# Mutational analysis of a minibinder against a CoA pyrophosphatase

The target was a CoA pyrophosphatase from Betaproteobacteria, possibly a single domain of the full protein. Its site was a largely hydrophobic surface built from β-strands, a loop and the C-terminal helix. The binder was a helical protein of 93 residues.

Target sequence: MPAAVLIPIVHRHGSLSILLTKRTTHLKHHAGQVSFPGGRVSEEDNGRQFTALRETEEEIGLRLDESSLIGKLPEYDIRTGFRVTPIVGWIESPFDCTIDPYEVESIFEVPMELVLGLENYEMSSNFSGLELRYYYRLPYQGYEIWGATAGMLRNLATALIEV

Starting binder sequence: SRRERRRRLRRLEYKADAYFLKLNLLFLEFRVSGGELNDEIRKLLKKLQKKLDELEDEVNAEEEDEEVREMKREIKKMKRSAKKLMKDVDDSD

Folding the sequences together gives this model.
Amino acid sequence: MPAAVLIPIVHRHGSLSILLTKRTTHLKHHAGQVSFPGGRVSEEDNGRQFTALRETEEEIGLRLDESSLIGKLPEYDIRTGFRVTPIVGWIESPFDCTIDPYEVESIFEVPMELVLGLENYEMSSNFSGLELRYYYRLPYQGYEIWGATAGMLRNLATALIEV
Amino acid sequence: SRRERRRRLRRLEYKADAYFLKLNLLFLEFRVSGGELNDEIRKLLKKLQKKLDELEDEVNAEEEDEEVREMKREIKKMKRSAKKLMKDVDDSD
Repeated sequence: MPAAVLIPIVHRHGSLSILLTKRTTHLKHHAGQVSFPGGRVSEEDNGRQFTALRETEEEIGLRLDESSLIGKLPEYDIRTGFRVTPIVGWIESPFDCTIDPYEVESIFEVPMELVLGLENYEMSSNFSGLELRYYYRLPYQGYEIWGATAGMLRNLATALIEV
Repeated sequence: SRRERRRRLRRLEYKADAYFLKLNLLFLEFRVSGGELNDEIRKLLKKLQKKLDELEDEVNAEEEDEEVREMKREIKKMKRSAKKLMKDVDDSD
């Protein structure tokens, strides 16, 4: 099942950060999870870039166009059957957001310096039945950044560090 | 084998995507830094140009199909953009 997310790099006075959402806690699915803005590809979408931009506007009211997009990362497969295309964007401050409170509790920013430090990622494991599964966590100010979100952030860091 | 070739092409595509992202970030850092990072940008850009040449050689070694032709076009576009950025950095010094 195809999906796309926006990895939004925010530029503020010479500093870079990554914008993330915290999903509302009252939803049945993915309640309270930290994630990138994004969602499923719709029939009308003209590519993964369009999906990322449309869902970002819907969820947090941030209106961008293709001129804000600067690249993409390898597709990321989620165990629920989604194949996510991570689209990377560049956003200058100031910018306006209007969150959809039904889907999003809050937005926050993680310093790029933290994201780029590969040593900041902690590998954890759990069992799914008899299979041992590994996933990354990125600790930041009590936020739970883990699983696919942490994995895509680590993939971003790897792409930017390796030359 | 066809499976081995598919793995090689996927790896090349991932490299191209990573280099494209890095190149665009260097453009943006140049634009916003006001010249303070020019030496670092130049150094990283020279490394990236070398990596793009190496990637082009790897892609040229593969049997031509539409996917390979598209990667070649993308790499050539990146090389032109990298040359333009290098010139812009040099002109701003």

All structures and effects were computed rather than measured, with each effect derived by comparing predicted interfaces. Each mutant was made from, and compared with, the best design at that point, called the parent.

The starting binder engaged the site mainly through its first helix. Binder Tyr14, Asp17 and Ala18 lay against target Pro74, Lys72 and Ala159, respectively. Further along, binder Phe20, Leu21, Leu25 and Leu28 gathered around target Ile70, while Val32 reached target His11. Binder Lys22 and Asn24 formed hydrogen bonds to the target backbone at Leu160 and Ile70, respectively.

## 1. D17S

With D17S, predicted recognition of the target deteriorated sharply. Binder Asp17 had rested against target Lys72, whereas the shorter serine hardly reached it. The loss probably reflected reduced side-chain contact, and perhaps the removal of a negative charge beside the lysine. The parent was retained.

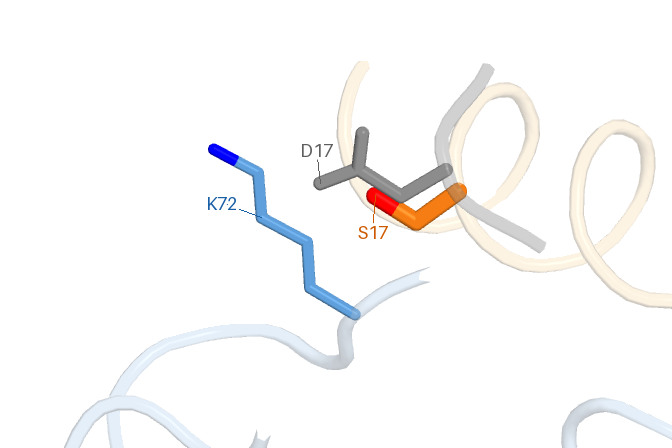
D17S beside target Lys72, with the old side chain in gray, the new one in orange and target residues in blue. Each close-up shows one of several predicted models, with close polar atoms joined by dashes; only those that persist from model to model count as bonds in the text.

## 2. F20W and R31N

For the F20W/R31N mutant, the predicted strength of binding fell. Phe20, on the binder's first helix, had covered target Ile70 and Gly71, but the larger tryptophan only grazed them. Near the end of that helix, Asn31 lost the faint contact that arginine had made with target Trp90 and Glu92. Either mutation could have been responsible, and neither was kept.

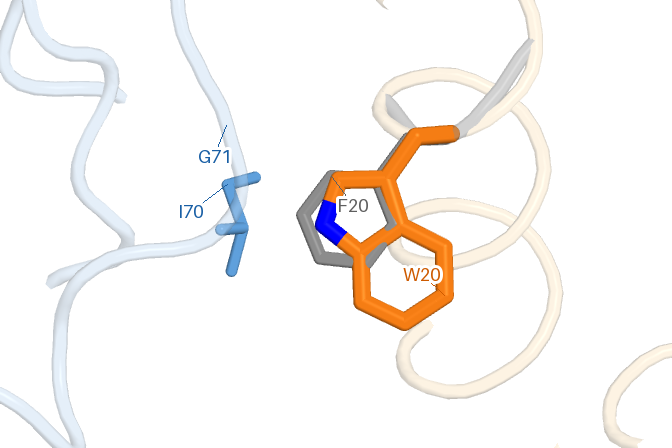
F20W with target Ile70 and Gly71.

## 3. L9R and V89I

Combining L9R with V89I left predicted affinity about level with the parent. Neither position 9, in the binder's first helix, nor position 89, in its third, made sustained contact with the target before or after mutation. Binder Ala18 lost its contact with target Ala159 at no evident cost. The pair was not carried forward.

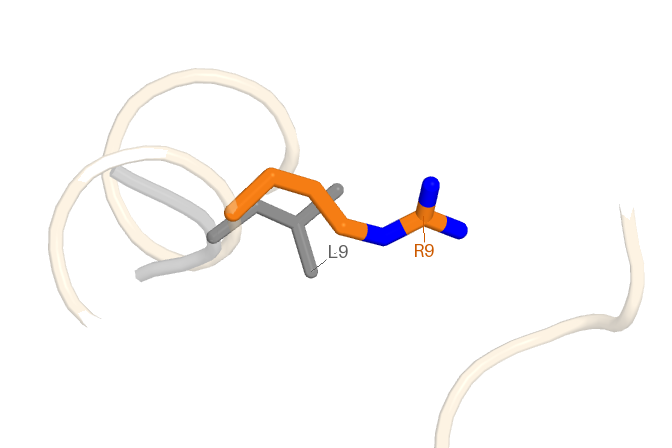
L9R, with no target residue close enough to be drawn.

## 4. E13W and L21W

The E13W/L21W mutant was classed as strongly affinity-reducing in the prediction. No reliable binding arrangement was obtained. In the parent, binder Glu13 only brushed target Lys72, whereas Leu21 sat among the hydrophobic side chains of target Ile70, Val88 and Leu160. A bulky indole may not have fitted there, although E13W could also have contributed. Both mutations were discarded.

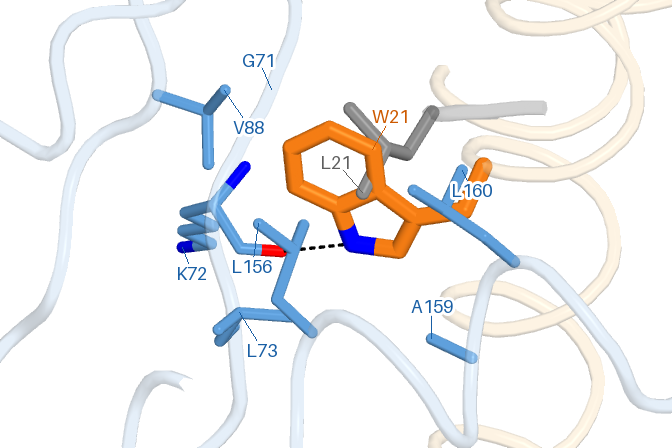
L21W amid target residues including Leu73, Val88, Leu156 and Leu160.

## 5. A18I and L21Y

Following A18I and L21Y, predicted binding was greatly reduced. The binder could not be placed on the target with confidence. Isoleucine added branched bulk where binder Ala18 had faced target Ala159, and tyrosine brought a ring and a polar hydroxyl to the greasy patch occupied by Leu21. Either could have disturbed the close approach of the helix, and the parent stood.

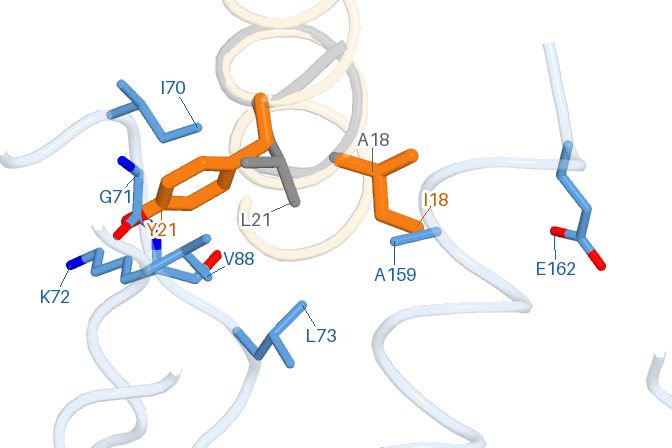
L21Y and A18I laid onto the parent's pose, near target Ile70, Val88 and Ala159.

## 6. L21F and L28M

When L21F and L28M were introduced, modelled recognition worsened markedly. The position of the binder was again uncertain. Phenylalanine preserved the hydrophobicity of Leu21 but changed its size and shape, while flexible methionine replaced a leucine that had leaned on target Ile70 and Trp90. Suspicion fell on position 21, which was shared with the two preceding mutants, but its effect was not isolated. Neither mutation was adopted.

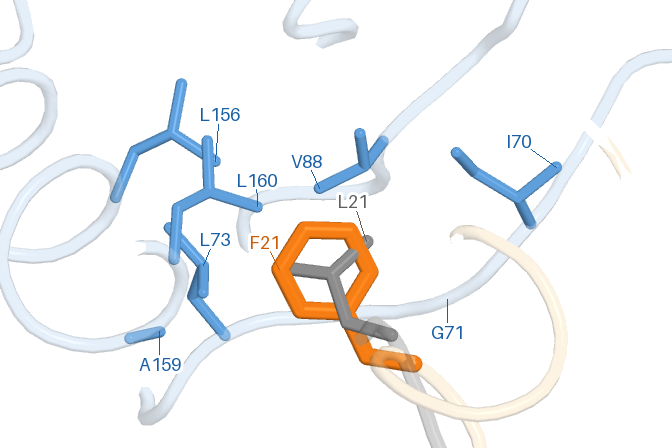
L21F among target residues including Ile70, Val88, Leu156 and Leu160.

## 7. L28F

For the L28F mutant, the computed strength of binding stayed about the same. Like leucine, binder Phe28 lay against target Ile70 and Trp90. This position apparently had room for an aromatic ring, but the added bulk found no new partner. The parent was unchanged.

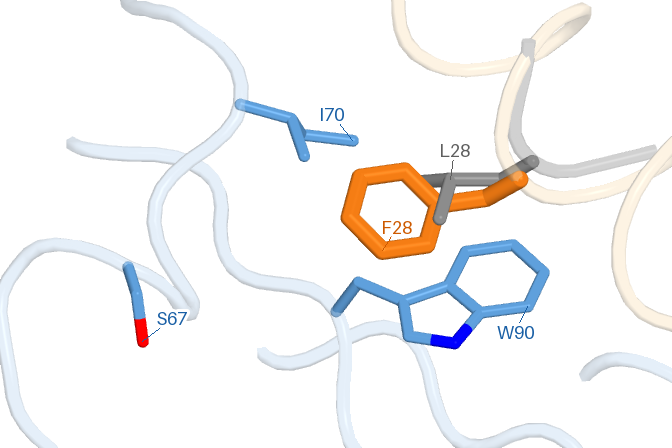
L28F with target Ser67, Ile70 and Trp90.

## 8. K22T

K22T gave approximate parity in predicted affinity. Binder Thr22 maintained contact with the target's C-terminal Val163 but lost the lysine's hydrogen bond to the backbone of target Leu160. That bond therefore appeared dispensable. The mutation was not kept.

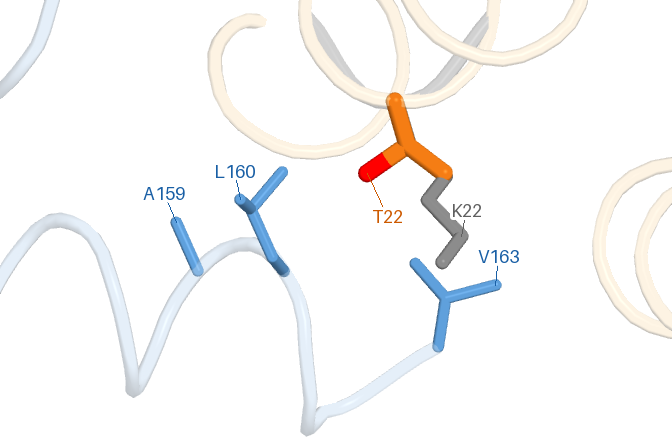
K22T near target Ala159, Leu160 and Val163.

## 9. L21I

The prediction classed L21I as severely affinity-reducing. No dependable bound structure emerged to replace the one in which binder Leu21 met target Ile70, Val88 and Leu160. Isoleucine matches leucine in size and hydrophobicity, but branches closer to the backbone and favors helices somewhat less. This single mutation suggested that the position required leucine's particular shape, which would also account for the results with aromatic residues. Leu21 was retained.

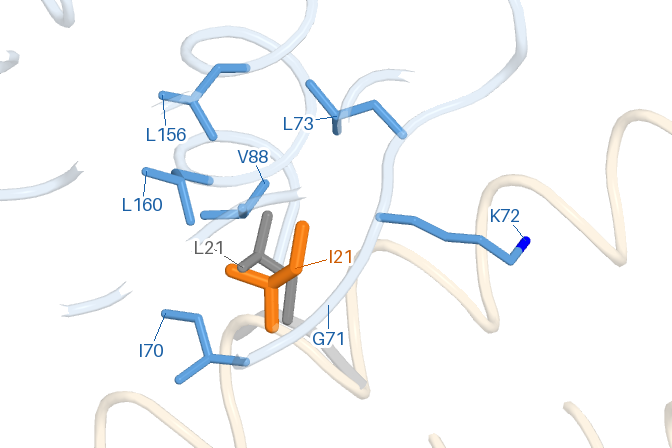
L21I surrounded by target residues including Ile70, Leu73, Val88 and Leu160.

## 10. Y14F and L21F

After Y14F and L21F, binding was predicted to be far weaker. The binder's placement was unresolved, so new contacts could not be assigned. Y14F removed only the hydroxyl from a ring that had lain on target Pro74. Given the sensitivity of binder position 21, L21F was the likelier cause, although Y14F was not tested alone. Both were dropped.

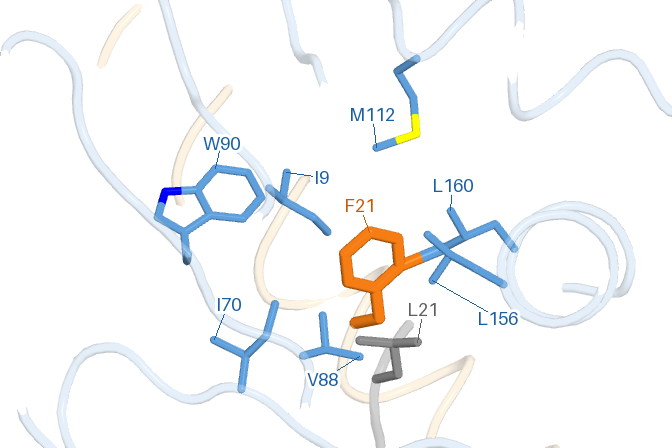
L21F with target residues including Ile70, Val88, Trp90 and Leu160.

## 11. F20T and E29L

With F20T and E29L in place, predicted recognition improved. Binder Thr20 gave up the phenylalanine's packing on target Ile70 and Gly71, keeping only marginal contact with Ile70. Binder Leu29 just reached target Leu16, whereas glutamate had made no lasting contact. A nonpolar residue may have suited that neighbor better, but these sparse contacts did not explain the gain, and neither mutation could be credited alone. The double mutant became the parent.

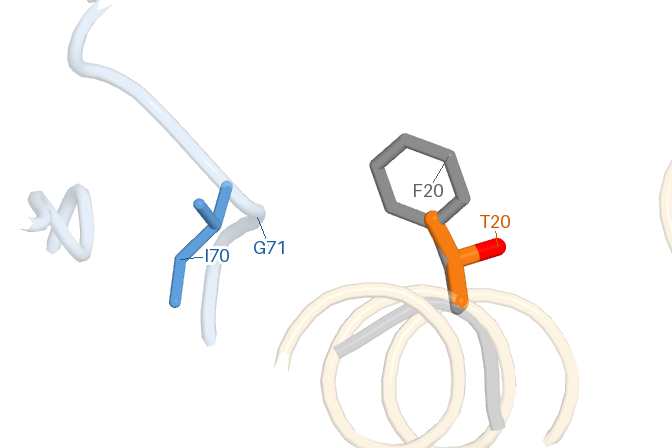
F20T beside target Ile70 and Gly71.

## 12. D17W

For the D17W mutant, the predicted strength of binding grew. Binder Asp17 had contacted only target Lys72, whereas tryptophan extended across Lys72, Leu73 and Pro74. A broad indole can lie well against a lysine's aliphatic stem and a proline ring. Together with the serine result, this suggested that surface coverage mattered at position 17 and that a negative charge was not required. D17W was carried forward in the new parent.

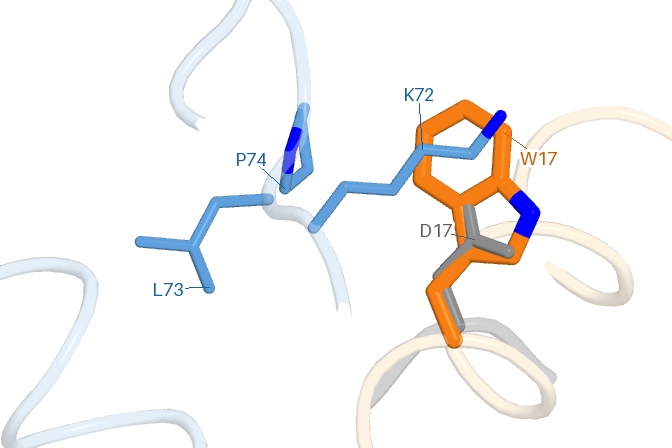
D17W alongside target Lys72, Leu73 and Pro74.

## 13. Y14L and K22N

Pairing Y14L with K22N produced a large loss of predicted affinity. No trustworthy complex was obtained. Y14L removed the binder's aromatic ring from target Pro74, while K22N put a short polar residue where lysine had contacted target Leu160 and Val163. The earlier tolerance of threonine at position 22 pointed toward Y14L, but asparagine is a poor helix former and could not be excluded. The parent was retained.

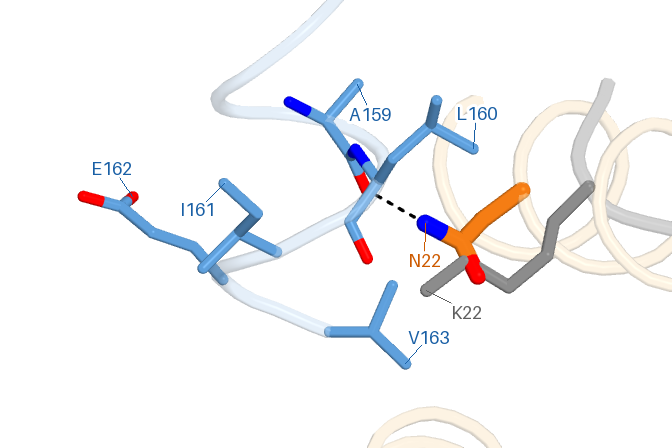
K22N near the target's C-terminal residues, Ala159 to Val163.

## 14. K22R

K22R was classed as roughly neutral for predicted affinity. Binder Arg22 kept the hydrogen bond to the backbone of target Leu160 and added others at Ala159 and Val163. Its packing on Val163 was lost, while binder Tyr14, Lys15 and Ala18 gained contact with that residue. As with K22T, hydrogen bonding here seemed to count for little, possibly because water competes at an exposed chain end. The mutation was not adopted.

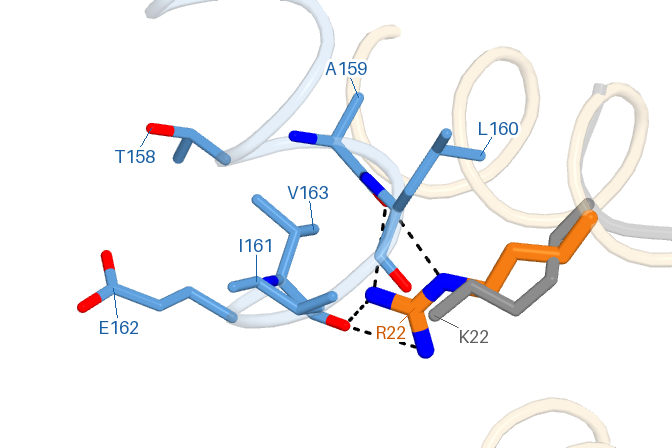
K22R with target residues including Ala159, Leu160 and Val163.

## 15. K22V and L28H

Following K22V and L28H, predicted binding was enhanced. Binder Val22 gave up the backbone hydrogen bond but maintained nonpolar contact with target Leu160 and Val163. Binder His28, like the parent's leucine, rested on target Trp90. Elsewhere, binder Arg31 formed a salt bridge with target Glu92, and Lys51 in the second helix lost contact with Val163. The salt bridge may have contributed, but the gain could not be assigned to either mutation. Both were kept.

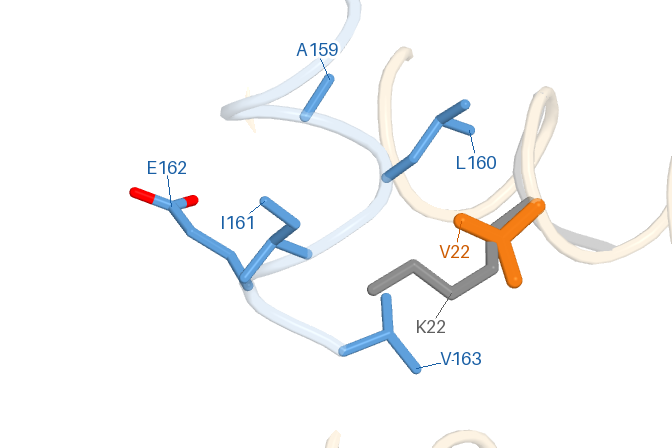
K22V beside target residues Ala159 to Val163.

## Final design and requirements of the site

The best design carried D17W, F20T, K22V, L28H and E29L. Its predicted binding was far better than that of the starting design, and its interface was modelled with confidence.

Final binder sequence: SRRERRRRLRRLEYKAWAYTLVLNLLFHLFRVSGGELNDEIRKLLKKLQKKLDELEDEVNAEEEDEEVREMKREIKKMKRSAKKLMKDVDDSD

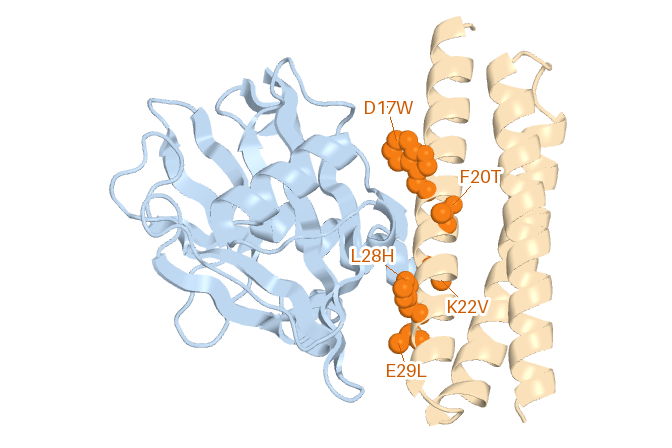
The final complex, with the target in pale blue, the binder in pale orange and side chains that differ from the start as orange spheres.

The predictions favored a helix anchored by binder Leu21 against target Ile70, Val88 and Leu160, with a broad tryptophan at position 17 covering target Lys72 to Pro74. Binder Tyr14 on target Pro74 and the small Ala18 on target Ala159 were also retained, although neither was mutated alone. Binder Asn24, bonded to the backbone of target Ile70, and the hydrophobic Leu25 and Val32 around target Trp90 supported the interface but were never varied.

Other binder positions were more permissive. Position 22 accepted lysine, threonine, arginine or valine near target Leu160 and Val163, and position 28 accepted leucine, phenylalanine or histidine against target Trp90. Threonine at 20 and leucine at 29 were favored as a pair, and Arg31 supplied a positive charge opposite target Glu92. The predictions argued most clearly against replacing Leu21, even with isoleucine, and against shortening position 17 to serine. Additional backbone hydrogen bonds to the target's C-terminus brought no predicted advantage.